# A nanobody against a Rap1a immunity protein domain

The surface covered by the starting nanobody was mostly a loop of the target, a Rap1a immunity protein domain-containing protein from Oxalicibacterium flavum. It offered polar side chains, exposed backbone and a hydrophobic patch running onto a helix. None of these binders was made or assayed, and all structures and binding effects were computed.

Target sequence: MQMLLVGSFNTFALDGNYYHNVCNAKDAREGICVGFINGFMNGVSAQAYLTKQQKFFCLPEHVTTLQLIDLFKKQLRDEPQIRHLPSEVLFGGLLKDTFPCR

Starting binder: QVQLQESGGGLVQPGGSLRLSCAASGSVGRLDIMGWYRQDPGKGRELVALIFYDGTPLYAGSVKGRFTISRDNAKNTVYLEMSSLKPEDTAVYYCNAVQSIAKGRFASFWGQGTQVTVSS

Computed backbone of the complex, before any changes:
Amino acid sequence: MQMLLVGSFNTFALDGNYYHNVCNAKDAREGICVGFINGFMNGVSAQAYLTKQQKFFCLPEHVTTLQLIDLFKKQLRDEPQIRHLPSEVLFGGLLKDTFPCR
Amino acid sequence: QVQLQESGGGLVQPGGSLRLSCAASGSVGRLDIMGWYRQDPGKGRELVALIFYDGTPLYAGSVKGRFTISRDNAKNTVYLEMSSLKPEDTAVYYCNAVQSIAKGRFASFWGQGTQVTVSS
């Protein structure tokens, strides 16, 4: 039986270099960034629900997709030495650091 | 401050096995993520496998089931057991380590690479 994790989290993943490019693009490629953020959030929520595990991070109410994109773009801009890591590892780590569960 | 030294590369026939090692030395604190990347001439580096400090591994799809990553935290060493090797696994293999140095801040270190050649 296949466990649903965040969809791109358990296999090959595009890295921080890829998303640094597409999240800063001034064209339709920005939609790839939005899709990644939303897909990641939906996958983590589904995995937590299905496994009854404590959430990996805890978003405050009303945090928006745009806010999350801005945080991800900042990480990718400010920490270029880790852009080679899979995007889910980068974004998941960012969320855990920024929005820890008590 | 942290130096990474790979070893264990070489020439092997298809279907063969190799074990890569990478030892960290210097001002080594906790290495949160260690891993292996590989690179063909003229191409970018691609992820092979990562391993977190707690031993949880992550594999690229192309190597899952054939390669096993492990680490010895007491020796600050990461290993890659490669089996069922194919000609497309031919590459320079690079060790990488990532260390949290403060909240939201990281250091990243690379080894010099070790050649793996799978010759038909």
């Amino acid at each position: 039986m296949q466990m649903l994790l965040v969809g791109s989290f358990n296999t090959f993943a595009l890295d921080g270099n890829y998303y640094h490019n597409v999240c800063n693009a001034k064209d339709a490629r920005e939609g790839i960034c939005v899709g990644f953020i939303n897909g990641f959030m939906n996958g983590v929520s589904a995995q937590a629900y299905l496994t009854k595990q404590q959430k990996f991070f805890c978003l405050p109410e009303h945090v928006t997709t745009l806010q999350l994109i801005d945080l991800f773009k900042k990480q990718l801009r400010d920490e270029p030495q880790i852009r080679h890591l899979p995007s889910e590892v980068l974004f998941g780590g960012l969320l855990k650091d920024t929005f820890p569960c008590r | 401050q942290v130096q990474l030294q790979e070893s264990g590369g070489g020439l092997v026939q298809p279907g063969g096995s190799l074990r890569l090692s990478c030892a960290a030395s210097g001002s080594v604190g906790r290495l949160d993520i260690m891993g292996w990347y590989r690179q063909d001439p003229g191409k970018g580096r691609e992820l092979v496998a990562l391993i977190f400090y707690d031993g949880t591994p992550l594999y690229a799809g192309s190597v899952k089931g054939r390669f096993t990553i492990s680490r010895d935290n007491a020796k600050n060493t990461v290993y890659l057991e490669m089996s069922s090797l194919k000609p497309e696994d031919t590459a320079v293999y690079y060790c990488n380590a990532v260390q949290s140095i403060a909240k939201g801040r990281f250091a990243s270190f690379w080894g010099q690479g070790t050649q793996v050649t799978v010759s038909s």

Residues are numbered sequentially along each chain, not by an antibody scheme. The binder's Tyr37, Asn96 and Trp110 surrounded target His84. Its Leu47, Leu50, Phe52 and Val98 covered target Ile82, Leu85, Pro86 and Val89, while its Phe106 and Ser108 hydrogen-bonded along target Glu79 and Gln81.

At each step a script edited the binder's best version so far, called the parent.

## CDR3 and the target loop

Step 1 changed asparagine 96, glycine 104 and arginine 105 all to tyrosine. Per the model, binding moved sharply downward. Binder Asn96 had hydrogen-bonded to target His84, whereas the other two only grazed the target. The variant had no reliable pose. Crowding beside the histidine was plausible, though the edits could not be separated.

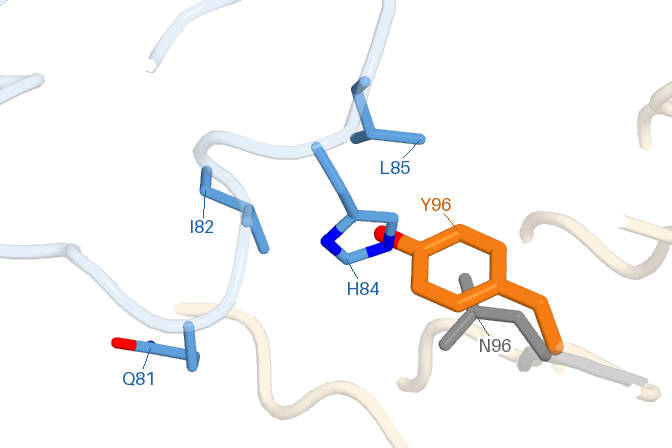
Asparagine 96 to tyrosine, overlaid on the parent's pose near target Gln81, Ile82, His84 and Leu85, with the old side chain gray, the new one orange and target residues blue. Here and below, any dashes link polar atoms that lie close in one sampled model; a bond that most other predictions lack is treated as absent in the text.

Step 2 changed arginine 105 to valine and serine 108 to aspartate. The binder was predicted to attach far less firmly. Its Ser108 had donated a hydrogen bond to the backbone of target Gln81, something a charged aspartate side chain cannot do. That may have mattered, but no dependable pose emerged to show it.

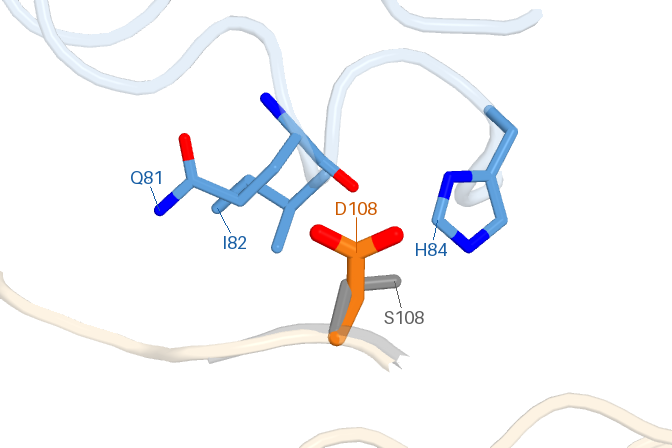
Serine 108 to aspartate, overlaid on the parent's pose near target Gln81, Ile82 and His84.

Step 3 changed glycine 104 and arginine 105 to lysine, and serine 108 to leucine. In silico, these edits lowered affinity, and the binder's placement was again uncertain. Leucine, like aspartate, lacked the hydroxyl that had reached the backbone of target Gln81, although either lysine could also have contributed.

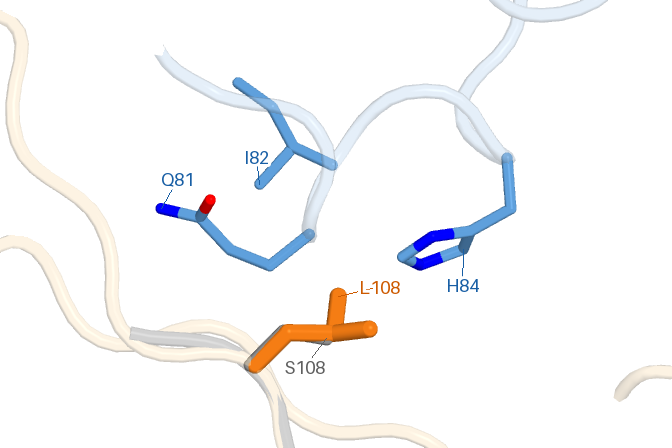
Serine 108 to leucine, overlaid on the parent's pose near target Gln81, Ile82 and His84.

## CDR2 and CDR3 around the covered patch

Step 4 changed threonine 56 to isoleucine and serine 100 to arginine. According to the structural model, binding increased, and this variant became the parent. Neither original residue had steadily touched the target, nor did the new Ile56. Binder Arg100, however, formed a salt bridge with target Asp97. A long, positive side chain reaching an acid was the likelier explanation, though it was not tried alone.

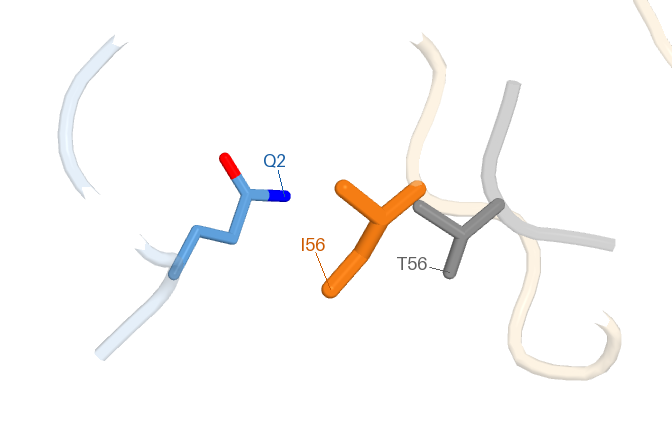
Threonine 56 to isoleucine, shown with target Gln2.

Step 5 changed leucine 50 to serine, asparagine 96 to leucine and alanine 107 to phenylalanine. Predicted affinity ended up much lower, and no convincing pose remained. Serine removed hydrophobic cover from target Leu85 and Pro86, leucine could not hydrogen-bond to target His84, and phenylalanine added bulk where alanine had only brushed target Gln81. Any of these could have hurt.

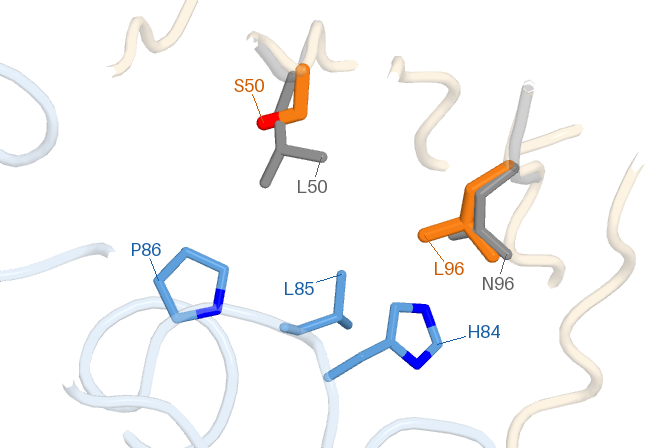
Asparagine 96 to leucine and leucine 50 to serine, overlaid on the parent's pose near target His84, Leu85 and Pro86.

Step 6 changed isoleucine 56 to valine, arginine 100 to glutamine and glycine 104 to asparagine. Modelled binding moved steeply downward. Neutral glutamine could not keep the salt bridge to target Asp97. With no trustworthy pose and two accompanying edits, that remained only a possible cause.

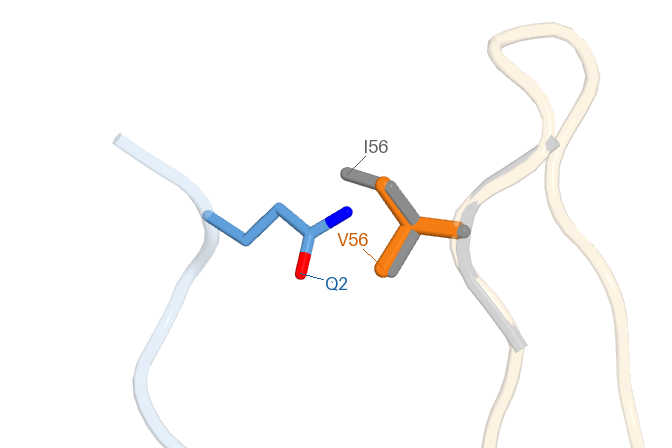
Isoleucine 56 to valine, overlaid on the parent's pose with target Gln2.

Step 7 changed glycine 104 to leucine. The binder was expected to attach more firmly, and the edit was carried forward. Glycine had only skimmed target Glu79 and Asp97. In a shifted pose, binder Leu104 packed against target Leu94 and Asp97, and its backbone hydrogen-bonded to Asp97. A medium-sized hydrophobic side chain apparently suited this helix face, giving the loop a place to rest.

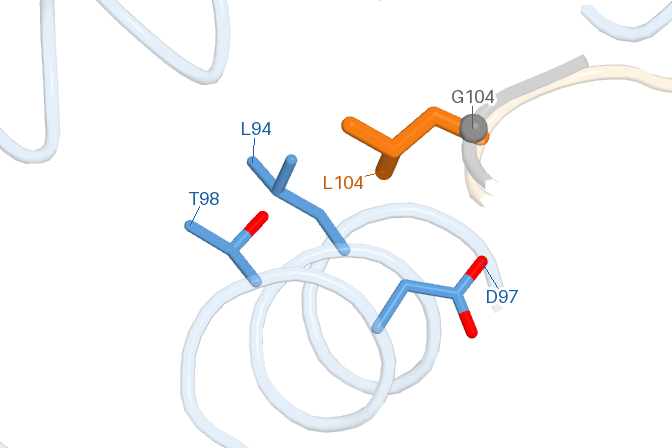
Glycine 104 to leucine, shown with target Leu94, Asp97 and Thr98.

Step 8 changed phenylalanine 52 to asparagine, glutamine 99 to arginine and phenylalanine 106 to histidine. In silico, affinity rose, and all three edits entered the parent. Binder His106 kept phenylalanine's packing and its backbone hydrogen bonds to target Glu79 and Gln81, and added a side-chain bond to Glu79. Binder Asn52 gave up the contact with target Val89, and position 99 made no steady contact before or after. No single edit could be credited.

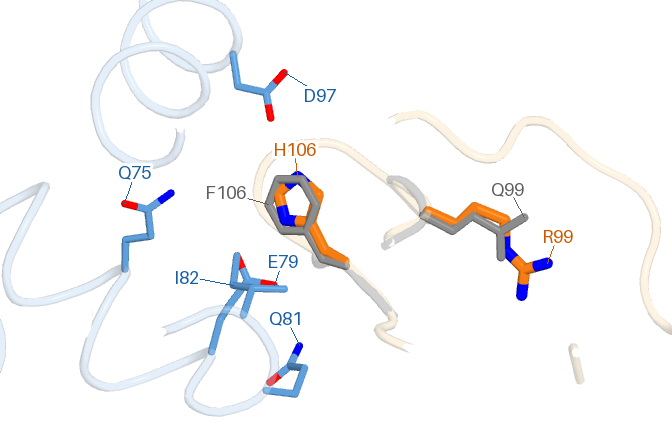
Phenylalanine 106 to histidine and glutamine 99 to arginine, shown with target Gln75, Glu79, Gln81, Ile82 and Asp97.

## Beside target His84 and Leu85

Step 9 changed asparagine 96 to proline. According to the model, binding decreased greatly, and the pose could no longer be assigned. Proline removed the amide that had bonded to target His84, and may also have distorted the binder's strand. Because the edit came alone, it pinned the loss on this position.

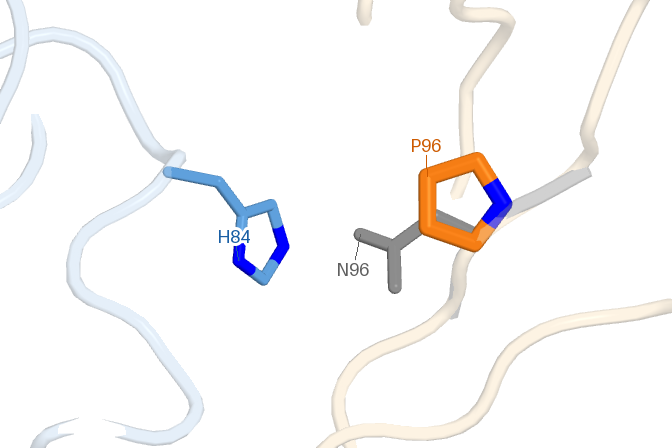
Asparagine 96 to proline, overlaid on the parent's pose beside target His84.

Step 10 changed isoleucine 33 to valine and arginine 105 to serine. Computed affinity was left far lower. In the parent, binder Ile33 in CDR1 had packed on target Leu85. The variant docked differently, with Val33 against target Ala28 and Gly31 and Ser105 making no steady contact. Shortening the isoleucine may have loosened the patch, but the contacts did not account for so large a change.

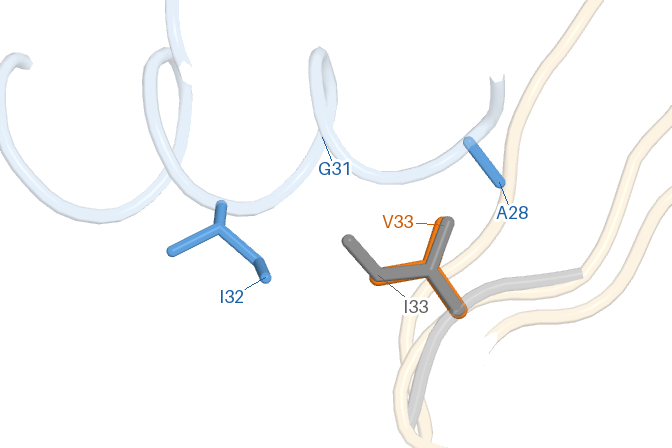
Isoleucine 33 to valine, with the parent overlaid on the new pose near target Ala28, Gly31 and Ile32.

## Between target Glu79 and Asp97

Step 11 changed arginine 100 to tryptophan and histidine 106 to lysine. Per the model, binding moved neither up nor down, so the parent stayed. Binder Trp100 spread over target Ile82, Leu85, Leu90 and Gly93 and hydrogen-bonded to Asp97, while binder Lys106 kept the backbone bonds and took over the salt bridge to Asp97. The binder's Ala102 and Arg105 gained contacts, but its Leu104 lost its hold on the helix. Gains and losses seemed to cancel.

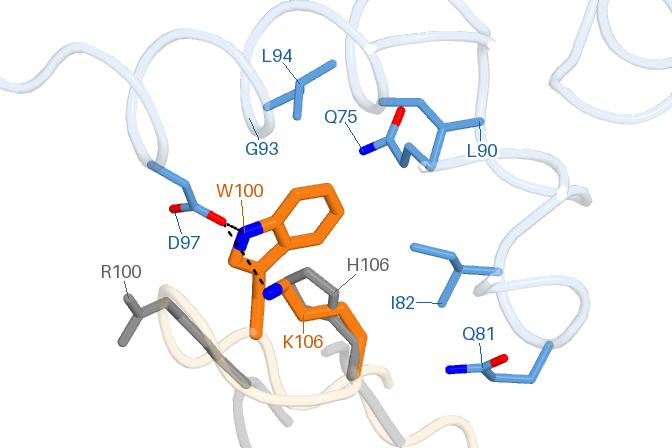
Histidine 106 to lysine and arginine 100 to tryptophan, shown with target Gln75, Gln81, Ile82, Leu90, Gly93, Leu94 and Asp97.

## Around target Pro86 and the edge of CDR2

Step 12 changed leucine 50 to tryptophan and asparagine 96 to histidine. The binder was predicted to attach much less firmly, and it found no settled pose. Both edits put rings where smaller side chains had fitted against target His84, Leu85 and Pro86. Histidine can hydrogen-bond, so polarity alone may not have been enough at binder position 96, though tryptophan could equally have been responsible.

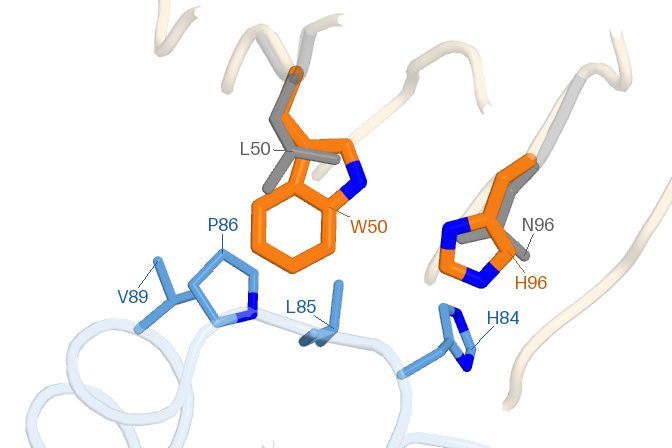
Leucine 50 to tryptophan and asparagine 96 to histidine, overlaid on the parent's pose near target His84, Leu85, Pro86 and Val89.

Step 13 changed tyrosine 59 to arginine. In silico, this lowered affinity substantially. Binder Tyr59 had made no steady target contact, yet the variant adopted another pose, with Arg59 against target Val34. No lost contact of the tyrosine explained this, though the ring may have supported the binder's own surface.

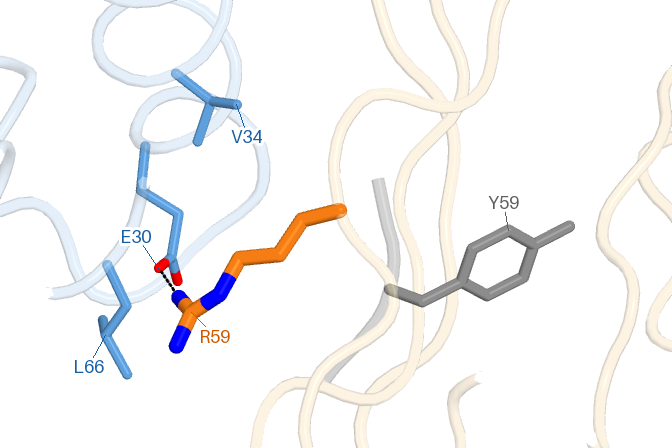
Tyrosine 59 to arginine, with the parent overlaid on the new pose near target Glu30, Val34 and Leu66.

## CDR3 and the target's acidic residues

Step 14 changed histidine 106 back to phenylalanine. The structural model left binding essentially unaffected, and histidine was retained. Binder Phe106 kept the backbone bonds and the packing on target Ile82. The side-chain bond to target Glu79 disappeared, but binder Arg105 formed a salt bridge there. This suggested that histidine alone had not produced the gain in step 8.

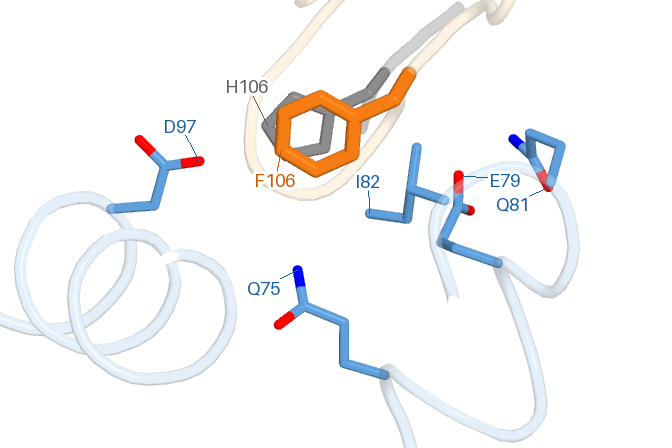
Histidine 106 to phenylalanine, shown with target Gln75, Glu79, Gln81, Ile82 and Asp97.

Step 15 changed arginine 100 to lysine. Predicted affinity stayed about where it was, and the parent kept arginine. Lysine preserved the salt bridge to target Asp97, implying that either long, positive side chain could serve.

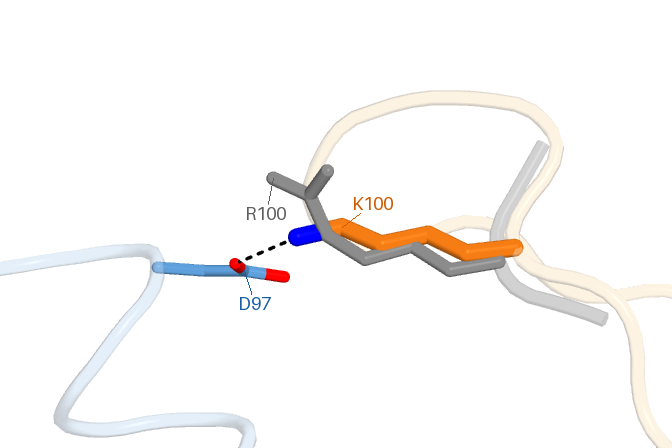
Arginine 100 to lysine, shown with target Asp97.

## Across target Leu85, Leu94 and His84

Step 16 changed isoleucine 33 to glycine, lysine 103 to arginine and leucine 104 to tyrosine. Per the model, binding moved far downward. The original residues had packed on target Leu85, Asp97 and Leu94. The variant sat elsewhere, with Gly33 grazing target Ala28, Arg103 paired with target Asp15, and Tyr104 against target Asp15, Asn17 and Tyr18. These new contacts apparently did not replace the old fit.

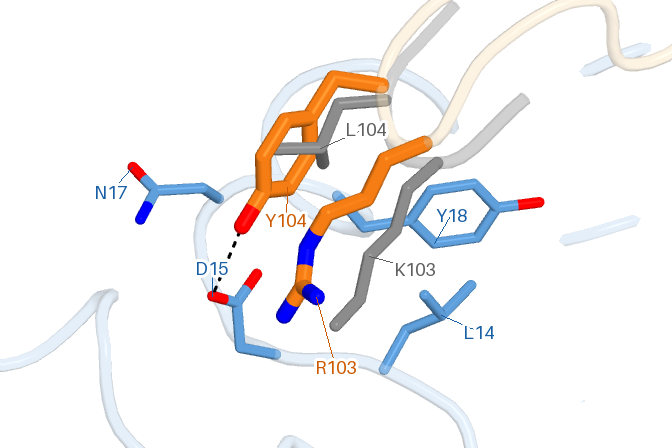
Leucine 104 to tyrosine and lysine 103 to arginine, with the parent overlaid on the new pose near target Leu14, Asp15, Asn17 and Tyr18.

Step 17 changed asparagine 96 to tyrosine, this time alone. The binder was expected to attach far less firmly, and it had no credible pose. Together with proline and the variants containing leucine or histidine, this suggested that target His84 needed a compact partner with asparagine's hydrogen-bonding geometry.

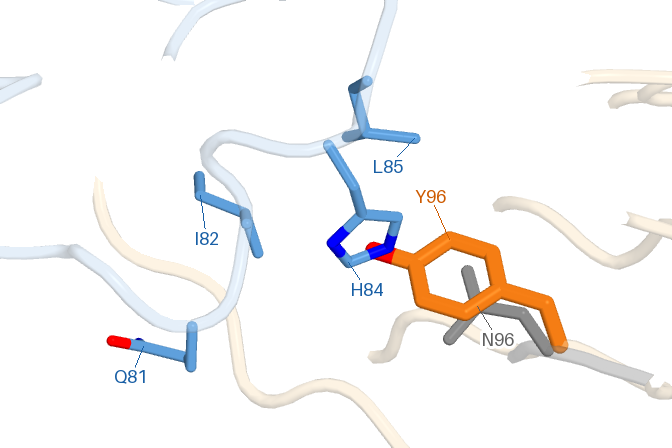
Asparagine 96 to tyrosine, overlaid on the parent's pose near target Gln81, Ile82, His84 and Leu85.

Step 18 changed isoleucine 33 to valine, lysine 103 to arginine and histidine 106 to alanine. In silico, affinity fell markedly. Binder Ala106 kept the backbone bonds but lost histidine's side-chain contacts with target Glu79, and binder Arg103 gained a bond to the backbone of target Asp97. As the pose shifted, the binder's Val33 and Val98 were left out of contact with target Leu85, and its Leu104 left target Leu94. Every variant that shortened Ile33 fared poorly, though each carried other edits.

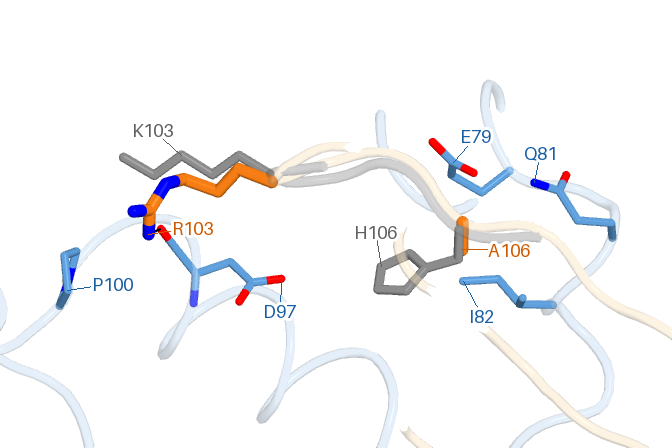
Histidine 106 to alanine and lysine 103 to arginine, shown with target Glu79, Gln81, Ile82, Asp97 and Pro100.

## The whole interface

The best design was the parent established in step 8, carrying Asn52, Ile56, Arg99, Arg100, Leu104 and His106. It was predicted to bind far better than the starting nanobody, with a confidently modelled interface.

Final binder: QVQLQESGGGLVQPGGSLRLSCAASGSVGRLDIMGWYRQDPGKGRELVALINYDGIPLYAGSVKGRFTISRDNAKNTVYLEMSSLKPEDTAVYYCNAVRRIAKLRHASFWGQGTQVTVSS

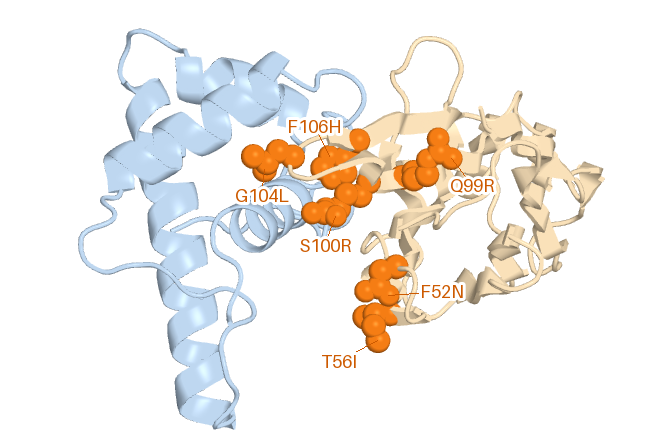
The final complex, with the target pale blue, the binder pale orange and side chains that differ from the start as orange spheres.

## What this target wants from a binder

The predictions favored asparagine at binder position 96, flanked by Tyr37 and Trp110, to hold target His84. Over target Ile82, Leu85 and Pro86, they favored keeping the binder's aliphatic Ile33, Leu47, Leu50 and Val98, although none was varied alone.

On the target helix, they favored leucine at binder position 104 against Leu94, and arginine or lysine at position 100 opposite Asp97, with Lys103 alongside. Tryptophan at 100 was tolerated when lysine at 106 supplied the charge. Along target Glu79 and Gln81, the binder's backbone at 106 made hydrogen bonds with either histidine or phenylalanine in place, and a small hydroxyl side chain appeared to suit position 108.

The predictions argued most clearly against proline or tyrosine at binder position 96 and arginine at 59. On the weaker evidence of combined edits, they also disfavored shortening Ile33, replacing Leu50 or Ser108, and leaving target Asp97 without a positive partner.